Q: The target is the ethyl tert-butyl ether degradation protein EthD from Spongiibacteraceae: MIKVSLMYPYSPDGKFDHEYYKNRHLPLIQEKMGRSCLKYTIDRGVCGDAPNTNPLYIACCHIYSDSIESFYAGFGPRRREIIADVIHYTNISPQMQISDVV

The starting binder is a nanobody, numbered sequentially along its chain: QVQLVESGGGLVRTGGSLRLSCAASGSVDGNFNWKWYRQAPGLQREWIATIGIFGNVSYASSVEGRFTGSRENEETVYLYLNNLEPEDTAVYYCEVIDAASRKSYWGQGTQVTVSS

Backbone model:
């Protein structure tokens, strides 16, 4: 099982609609990817490595798939639809990492 | 298999602009990372821009602010070259990396020549 992490860096000028992300965008991803998305989680950034500091990421999601191949098989054909929705919740470009779940 | 064709190169004066295109055909899907490179005579190939799967665009410092990469659709990307200088003279290449298969595909290149 692998995890695809999309992480939105905190910035003073960044805008992020957490309610839309949680209630609209991730459900859209689940719908479009079907069985390739086994589950997802969503994080709202709280702080960095010390209290009262800005978080490194204002928000993250983690999409779980059986394999890297399975993830891209579900995502690629639906990429245009998924990416077209991003403007409704953020102006931030995400960073991405794929990890093994060990 | 994926085939790439670059186009839009040509001769332009210093300060001029061009739009380069890279078009993919064959087994095209939405999992493409698109990269632009250039190679001047006697120099090594230089990365200049990446147009990522998740909508991020990044640039080499040598072209940042002058060049703009964009995605037209799942099969075509552009590179807008503005404020061109003689040092921008090169063959410009696109590369597609299919993230699902991890295979890399290259176009033949398009010549850009900037005259003083």
């Amino acid at each position: 099982m692998i995890k695809v992490s999309l992480m939105y860096p905190y910035s003073p000028d960044g805008k992020f609609d957490h309610e839309y992300y949680k209630n609209r965008h991730l459900p859209l991803i689940q719908e479009k990817m079907g069985r390739s998305c086994l589950k997802y989680t969503i994080d709202r950034g709280v702080c960095g490595d010390a209290p009262n500091t800005n978080p490194l990421y204002i928000a993250c999601c983690h999409i779980y798939s059986d394999s890297i191949e399975s993830f891209y098989a579900g995502f690629g054909p639906r990429r245009r639809e998924i990416i077209a929705d991003v403007i409704h919740y953020t102006n931030i470009s995400p960073q991405m990492q794929i990890s093994d779940v060990v | 298999q994926v085939q790439l064709v670059e186009s839009g190169g040509g001769l332009v004066r210093t300060g001029g602009s061009l739009r380069l295109s890279c078009a993919a055909s064959g087994s095209v899907d939405g999992n493409f990372n698109w990269k632009w490179y250039r190679q001047a005579p006697g120099l090594q190939r230089e990365w200049i821009a990446t147009i990522g799967i998740f909508g991020n665009v990044s640039y080499a410092s040598s072209v940042e602010g002058r060049f703009t990469g964009s995605r037209e659709n799942e099969e075509t990307v552009y590179l807008y070259l503005n404020n061109l200088e003689p040092e921008d003279t090169a063959v410009y290449y696109c590369e597609v990396i299919d993230a699902a298969s991890r295979k890399s595909y290259w176009g033949q290149g398009t010549q850009v020549t900037v005259s003083s």

A: Every structure and outcome here is a prediction, with no binding measurements behind it.

Q: The first trial is G52D/G55L, replacing two glycines in the binder's CDR2 that graze target R79. Would this variant bind better than the start?

A: Probably not; it would fall far short, with no reliable binding position predicted. These side chains may crowd or reshape the loop, though either could be responsible.

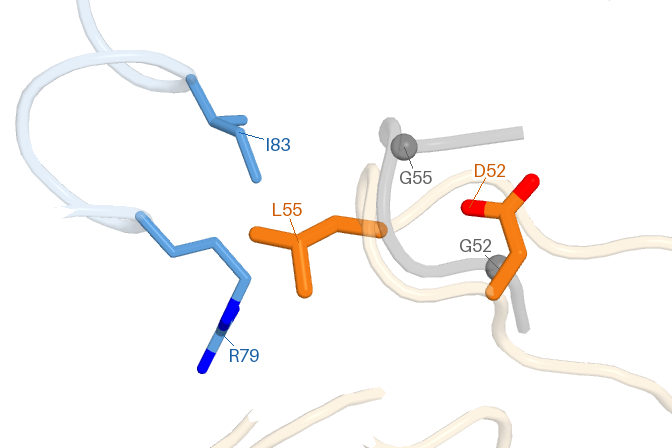
G52D/G55L near target R79 and I83, with old side chains gray, new ones orange and target residues blue. Throughout, dashed lines are the polar contacts of just the one model drawn; a bond that most other predictions lack is treated as absent in the text.

Q: In CDR2, I53 rests against target F75 and hydrogen-bonds to R79 through its backbone, while F54 contacts target L6, F75 and M96. Does I53D/F54L make the binder stickier?

A: No, it is predicted to be far less sticky, and no clear complex emerges. Putting a charge against a hydrophobic surface is probably costly.

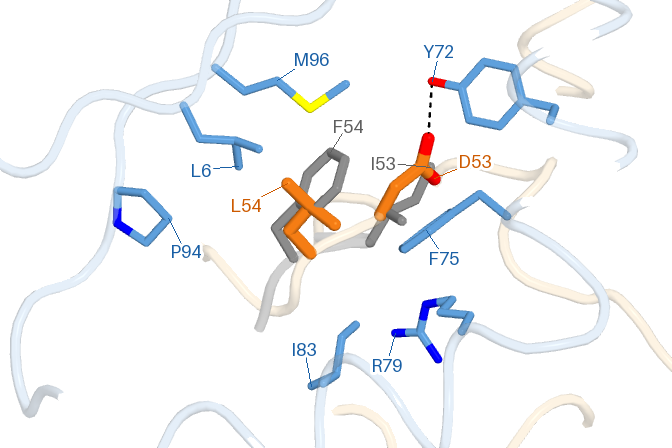
I53D/F54L with target L6, F75, R79 and M96.

Q: I53S/F54L alters the same contacts. Which binds more strongly, this variant or the start?

A: The start, by a wide predicted margin; the variant's placement is uncertain. Serine is uncharged but offers little nonpolar surface. Both trials include F54L, however, so position 53 cannot take the blame alone.

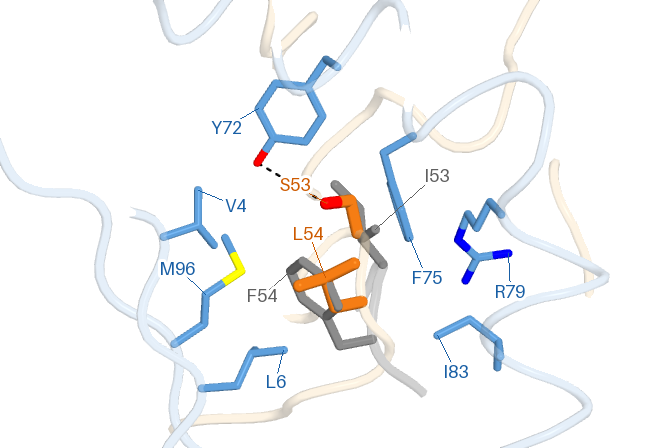
I53S/F54L with target L6, F75, R79 and M96.

Q: G30 in CDR1 brushes target G76 and R79, and G52 brushes R79. If G30L/G52A were built, would it beat the start?

A: It is expected to fall far short, with no dependable fit. Glycine allows close approaches and unusual backbone angles, which one of these sites may need.

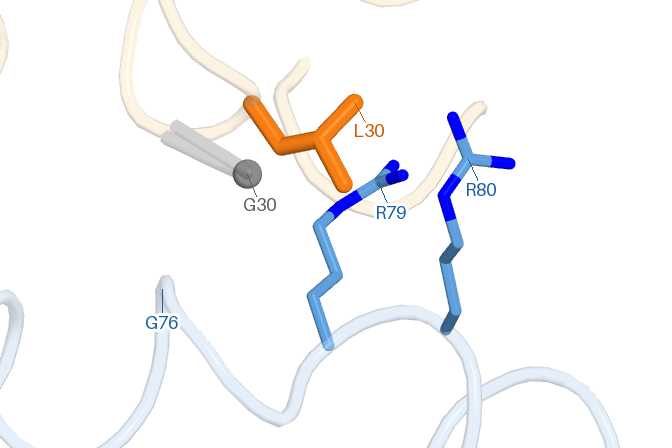
G30L beside target G76, R79 and R80.

Q: N31 in CDR1 touches target Y72 and hydrogen-bonds to the backbones of Y72 and G76. F54 meets target L6, F75 and M96. Is N31R/F54V stickier?

A: Yes, predicted to be stickier, and it becomes the best design so far. R31 lies against Y72 without those hydrogen bonds, and V54 contacts P94 and M96. Binder D29 gains target G76 and P77, and binder I53 gains M96. The smaller valine may let the loops settle differently, but neither substitution is tested alone.

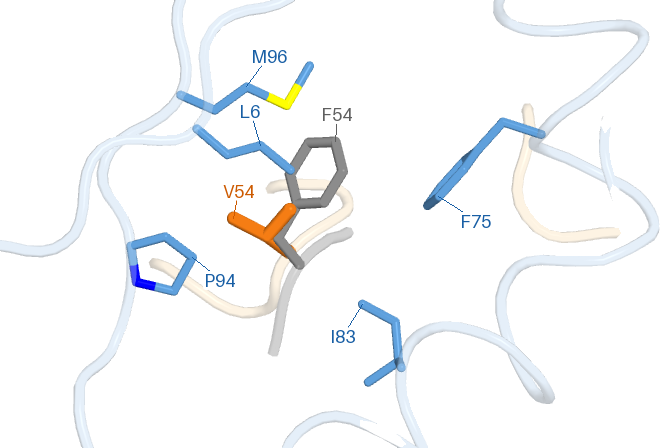
F54V among target L6, F75, P94 and M96.

Q: Binder G30 now shares a backbone hydrogen bond with target G76, R31 leans on Y72, G55 skims R79, and N56 bonds to the P94 backbone. How does G30R/R31Y/G55L/N56G rank against the best design so far?

A: Far lower in predicted binding, with no convincing arrangement on the target. Hydrogen bonds from both loops are at risk, so the cause is hard to place.

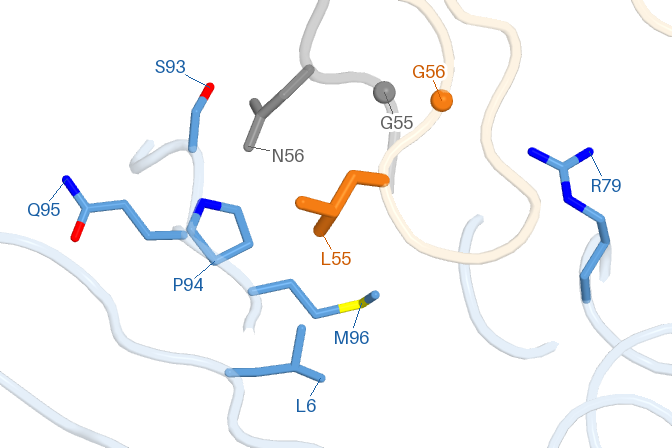
G55L/N56G near target R79, S93 and P94.

Q: Binder D29 touches target G76 and P77, G30 bonds to G76, I53 meets Y72, F75, M96 and R79, and A100 in CDR3 grazes E69. Would D29S/G30L/I53N/A100V be an improvement?

A: Probably not; predicted binding drops sharply and the complex is unresolved. A polar asparagine seems ill suited to the hydrophobic patch, and leucine may obstruct the approach to G76.

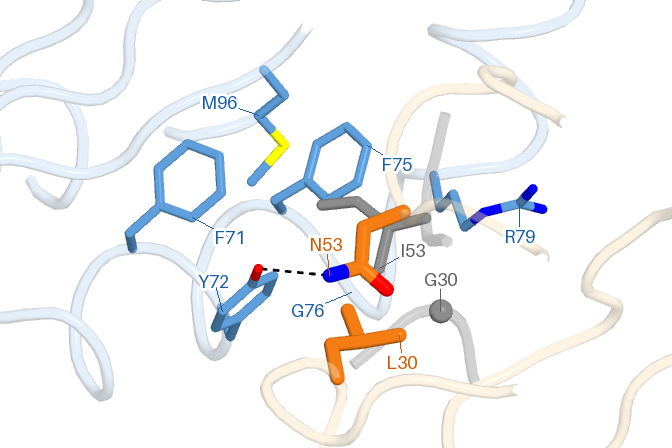
G30L/I53N with target Y72, F75, G76 and M96.

Q: D29S/G30Y/R31Y/G55Y changes the CDR1 residues facing target Y72, G76 and P77, plus the glycine beside R79. Does it bind more tightly?

A: No, much less tightly in the prediction, which finds no trustworthy position for it. The tyrosines may be too bulky, especially where they replace glycines.

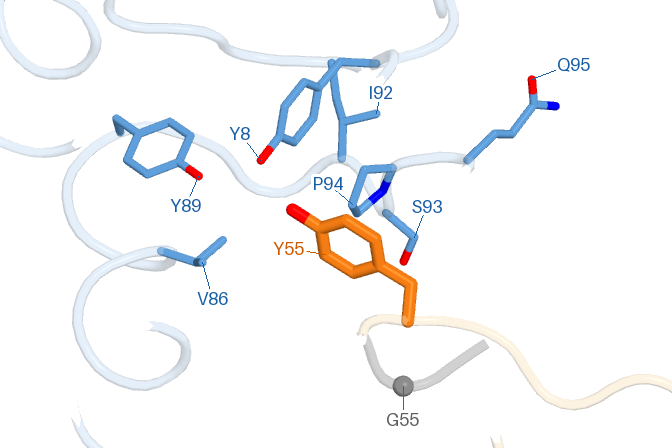
G55Y, with the variant laid onto the earlier design's pose, near target V86, Y89, S93 and P94.

Q: Binder R31 lies on target Y72, and I53 on Y72, F75 and M96, with its backbone bonded to R79. Which is stronger, R31Q/I53V or the best design so far?

A: The best design so far is predicted to be far stronger, and the variant has no well-defined fit. The contacts don't explain such a loss from modest changes.

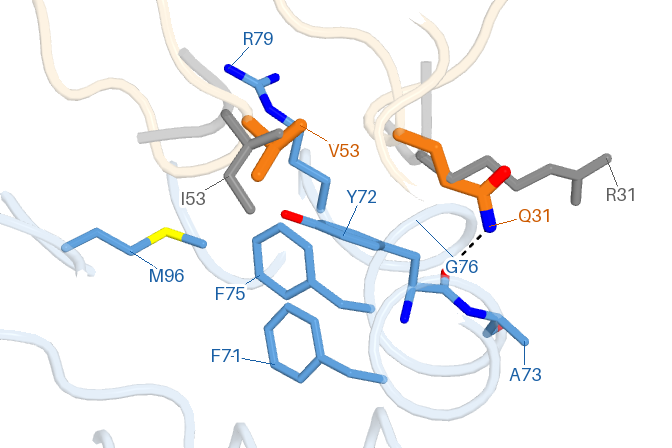
R31Q/I53V with target Y72, F75, R79 and M96.

Q: D29I/G30Q/I53W/A100R replaces the binder's contacts around target G76, at the F75 patch and beside E69. Would it come out ahead?

A: It would probably fall far behind; no bound arrangement is credible. Arginine could in principle pair with E69, but tryptophan may overfill the patch, and G30 is lost again.

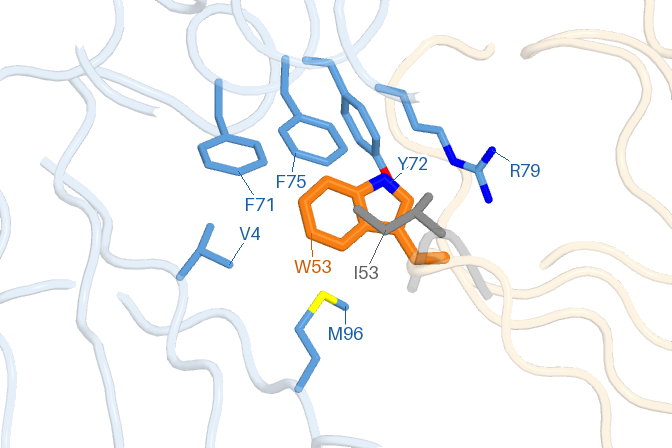
I53W among target Y72, F75, R79 and M96.

Q: Binder D29 and R31 touch target G76, P77 and Y72, while I53 and V54 reach F75, P94 and M96. Is D29L/R31I/I53W/V54L stickier?

A: No, far less sticky by prediction, and its placement is doubtful. Extra hydrophobic surface helps only where it fits, and enlarging both CDR2 residues may spoil that fit.

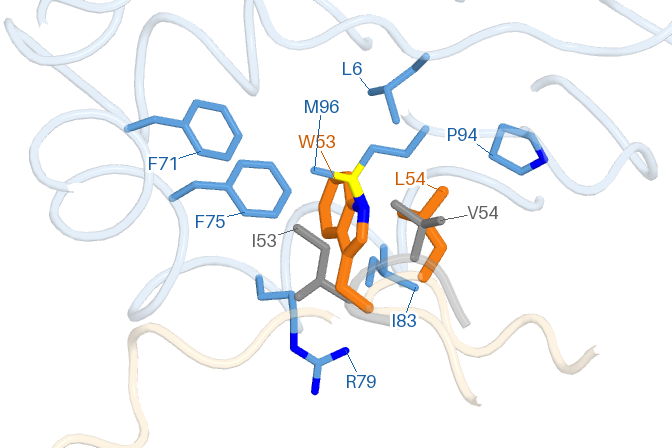
I53W/V54L with target L6, F75, P94 and M96.

Q: R31M/V54W swaps the arginine on target Y72 and the valine on target P94 and M96. How does it rank?

A: Far below the best design so far in predicted binding, without a settled complex. Either losing the polar tip at 31 or adding a large ring at 54 could be responsible.

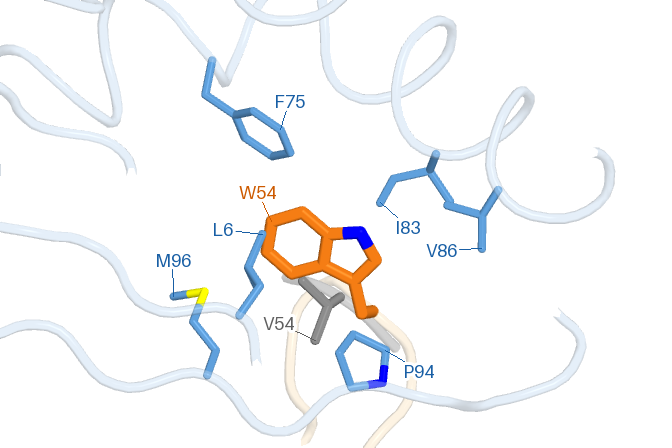
V54W near target L6, F75, P94 and M96.

Q: Binder D29 meets target G76 and P77, N33 skims Y72, G55 skims R79, and N56 bonds to the P94 backbone. Would D29E/N33H/G55P/N56M beat the best design so far?

A: No, it is expected to fall far short. P55 contacts I83 and P94 and makes a backbone hydrogen bond to S93. But M56 loses the bond to P94, E29 only brushes its partners, and H33 stays marginal. Those losses may outweigh the new contacts.

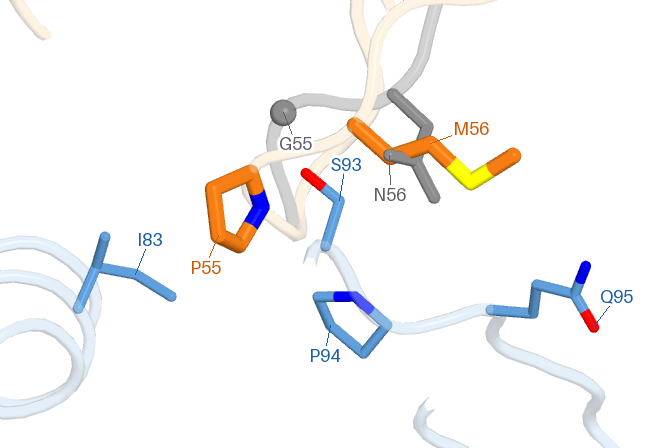
G55P/N56M beside target I83, S93 and P94.

Q: In CDR3, A100 grazes target E69 and S101 has no lasting contact. Does A100V/S101T make the binder stickier?

A: Yes, it is predicted to, and both substitutions carry forward. V100 rests on target Y72 and A73, while T101 stays clear of the target. Valine's added nonpolar surface is a plausible reason, though threonine could help shape the loop.

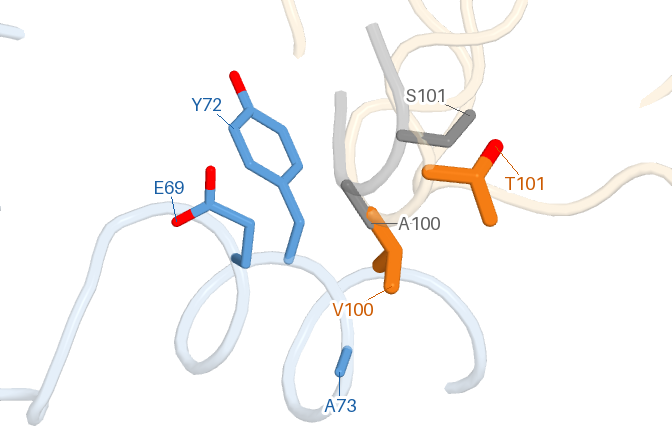
A100V/S101T near target E69, Y72 and A73.

Q: Binder G30 holds its backbone bond to target G76, and N33 just reaches Y72. Which is stronger, G30D/N33D or the best design so far?

A: The latter, by a large predicted margin. D30 touches G76 and R79 but loses the bond, and D33 leaves the target. Binder V54 shifts from target P94 toward L6, F71 and F75, while binder D29 loses P77 and I53 loses M96. The binder seems to reseat, perhaps because position 30 no longer fits as closely.

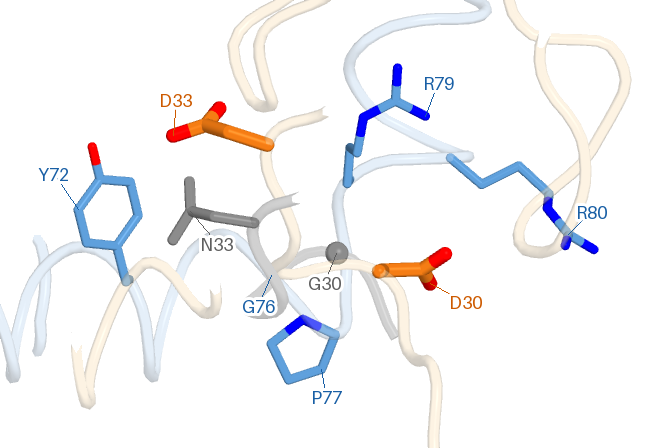
G30D/N33D with target Y72, G76 and R79.

Q: Binder D29 touches target P77, V54 touches P94 and M96, and A99 in CDR3 touches Y72. Would D29G/V54F/A99N bind better?

A: Probably not; it is predicted to be much weaker. The restored F54 contacts L6, F75, I83 and M96, N99 stays on Y72, and G29 only skims G76. Phenylalanine reaches more of the target, but the rest of the interface may sit better with valine, or the loss of D29 may matter.

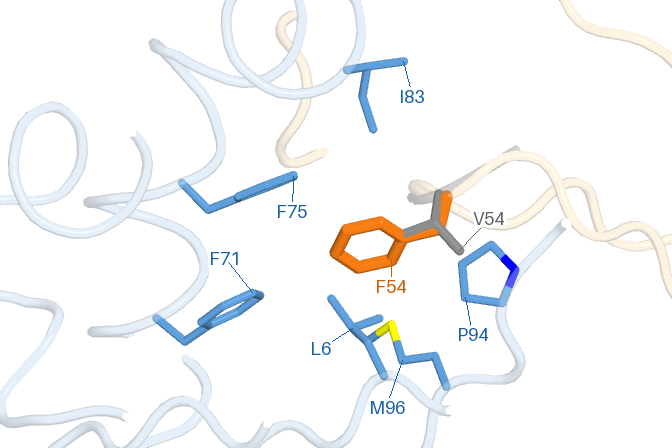
V54F among target L6, F75, I83 and M96.

Q: Binder V28 in CDR1 has no regular contact, I53 meets target Y72, F75, R79 and M96, G55 brushes R79, and A99 lies on Y72. Is V28L/I53V/G55D/A99N stickier?

A: Yes, far stickier in the prediction, making it the best design so far. D55 forms a salt bridge with R79, and N99 hydrogen-bonds to Y72. V53 keeps Y72, F75, M96 and the backbone bond to R79, while L28 stays off the target. Binder V54 gains L6 and I83, and V100 trades A73 for E69, though D29 loses P77 and N56 its bond to P94.

The salt bridge is an appealing explanation, since leucine, tyrosine and proline at 55 offered no opposite charge. Still, no substitution is isolated, and I53V and A99N each appeared in an earlier losing trial, so context seems to matter.

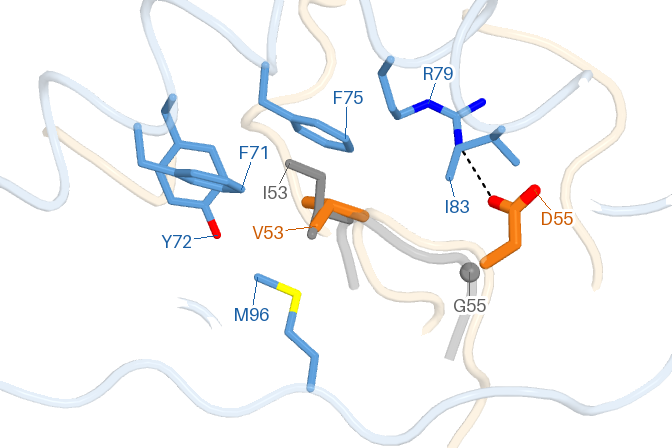
I53V/G55D with target Y72, F75, R79 and M96.

Q: Binder G52 and R102, in CDR2 and CDR3, have no persistent contacts, and N56 now only skims target S93, P94 and M96. How does G52N/N56S/R102G rank?

A: The variant is predicted to bind more strongly and is kept. S56 restores the hydrogen bond to the P94 backbone, N52 brushes M96, and G102 stays clear. The shorter serine may suit the new spacing. Position 52 evidently can accept a side chain in this setting.

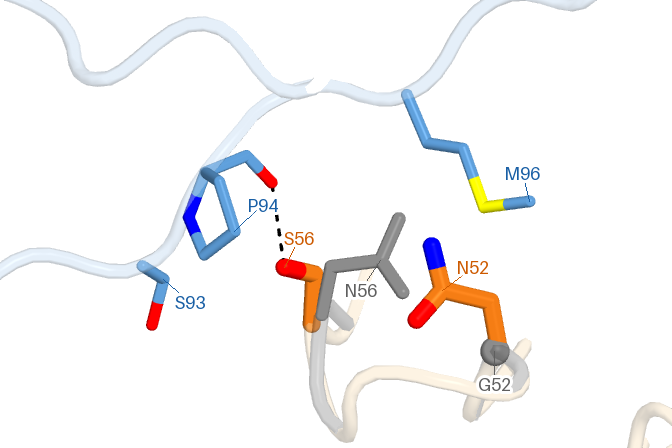
G52N/N56S near target S93, P94 and M96.

Q: Binder D29 sits against target G76, and V54 against L6, I83 and M96. Would D29H/V54W beat the best design so far?

A: Probably not; it is expected to be weaker. W54 spreads over L6, F75, I82, I83, V86 and P94 but loses M96, and H29 only grazes G76 and P77. Again a wider reach at 54 accompanies a loss, though position 29 also changes.

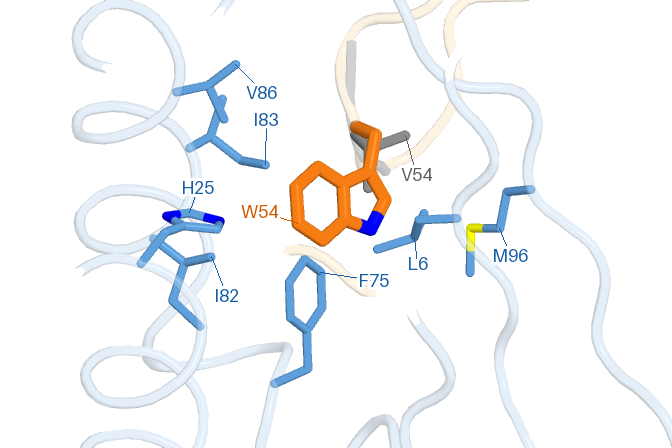
V54W among target L6, F75, I82, I83 and V86.

Q: Which design is best overall?

A: The one completed by G52N/N56S/R102G. It is predicted to bind far better than the start, with a confidently modelled interface, and carries V28L/N31R/G52N/I53V/F54V/G55D/N56S/A99N/A100V/S101T/R102G.

Its sequence is: QVQLVESGGGLVRTGGSLRLSCAASGSLDGRFNWKWYRQAPGLQREWIATINVVDSVSYASSVEGRFTGSRENEETVYLYLNNLEPEDTAVYYCEVIDNVTGKSYWGQGTQVTVSS

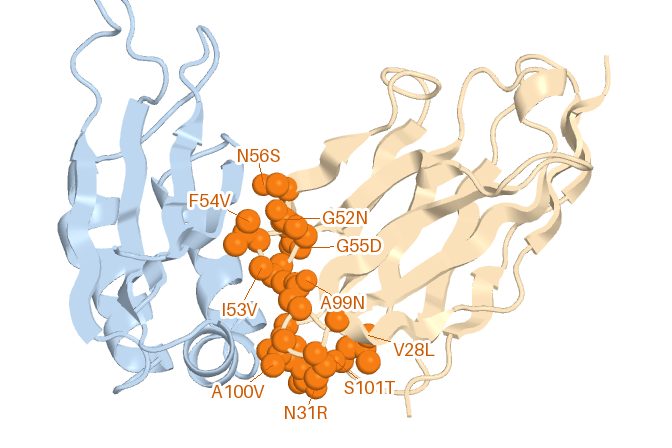
The whole final complex, with the target pale blue, the binder pale orange and side chains that differ from the start as orange spheres.

Q: What does this target want from a binder?

A: The predictions favor compact hydrophobic residues at binder positions 53 and 54, against target L6, Y72, F75, I83 and M96. Target R79 takes a backbone hydrogen bond from V53 and salt bridges from D55 and framework E74, which may offset the like charge of binder R71 nearby. Target Y72 is surrounded by binder R31, V100 and the hydrogen-bonding N99. Small residues suit the two backbone contacts, binder G30 with target G76 and binder S56 with target P94.

They disfavor replacing D29 or G30, polar residues or tryptophan at 53, anything larger than valine at 54, and nonpolar or aromatic side chains at 55. Every trial changes several residues, so these preferences are inferred from combinations.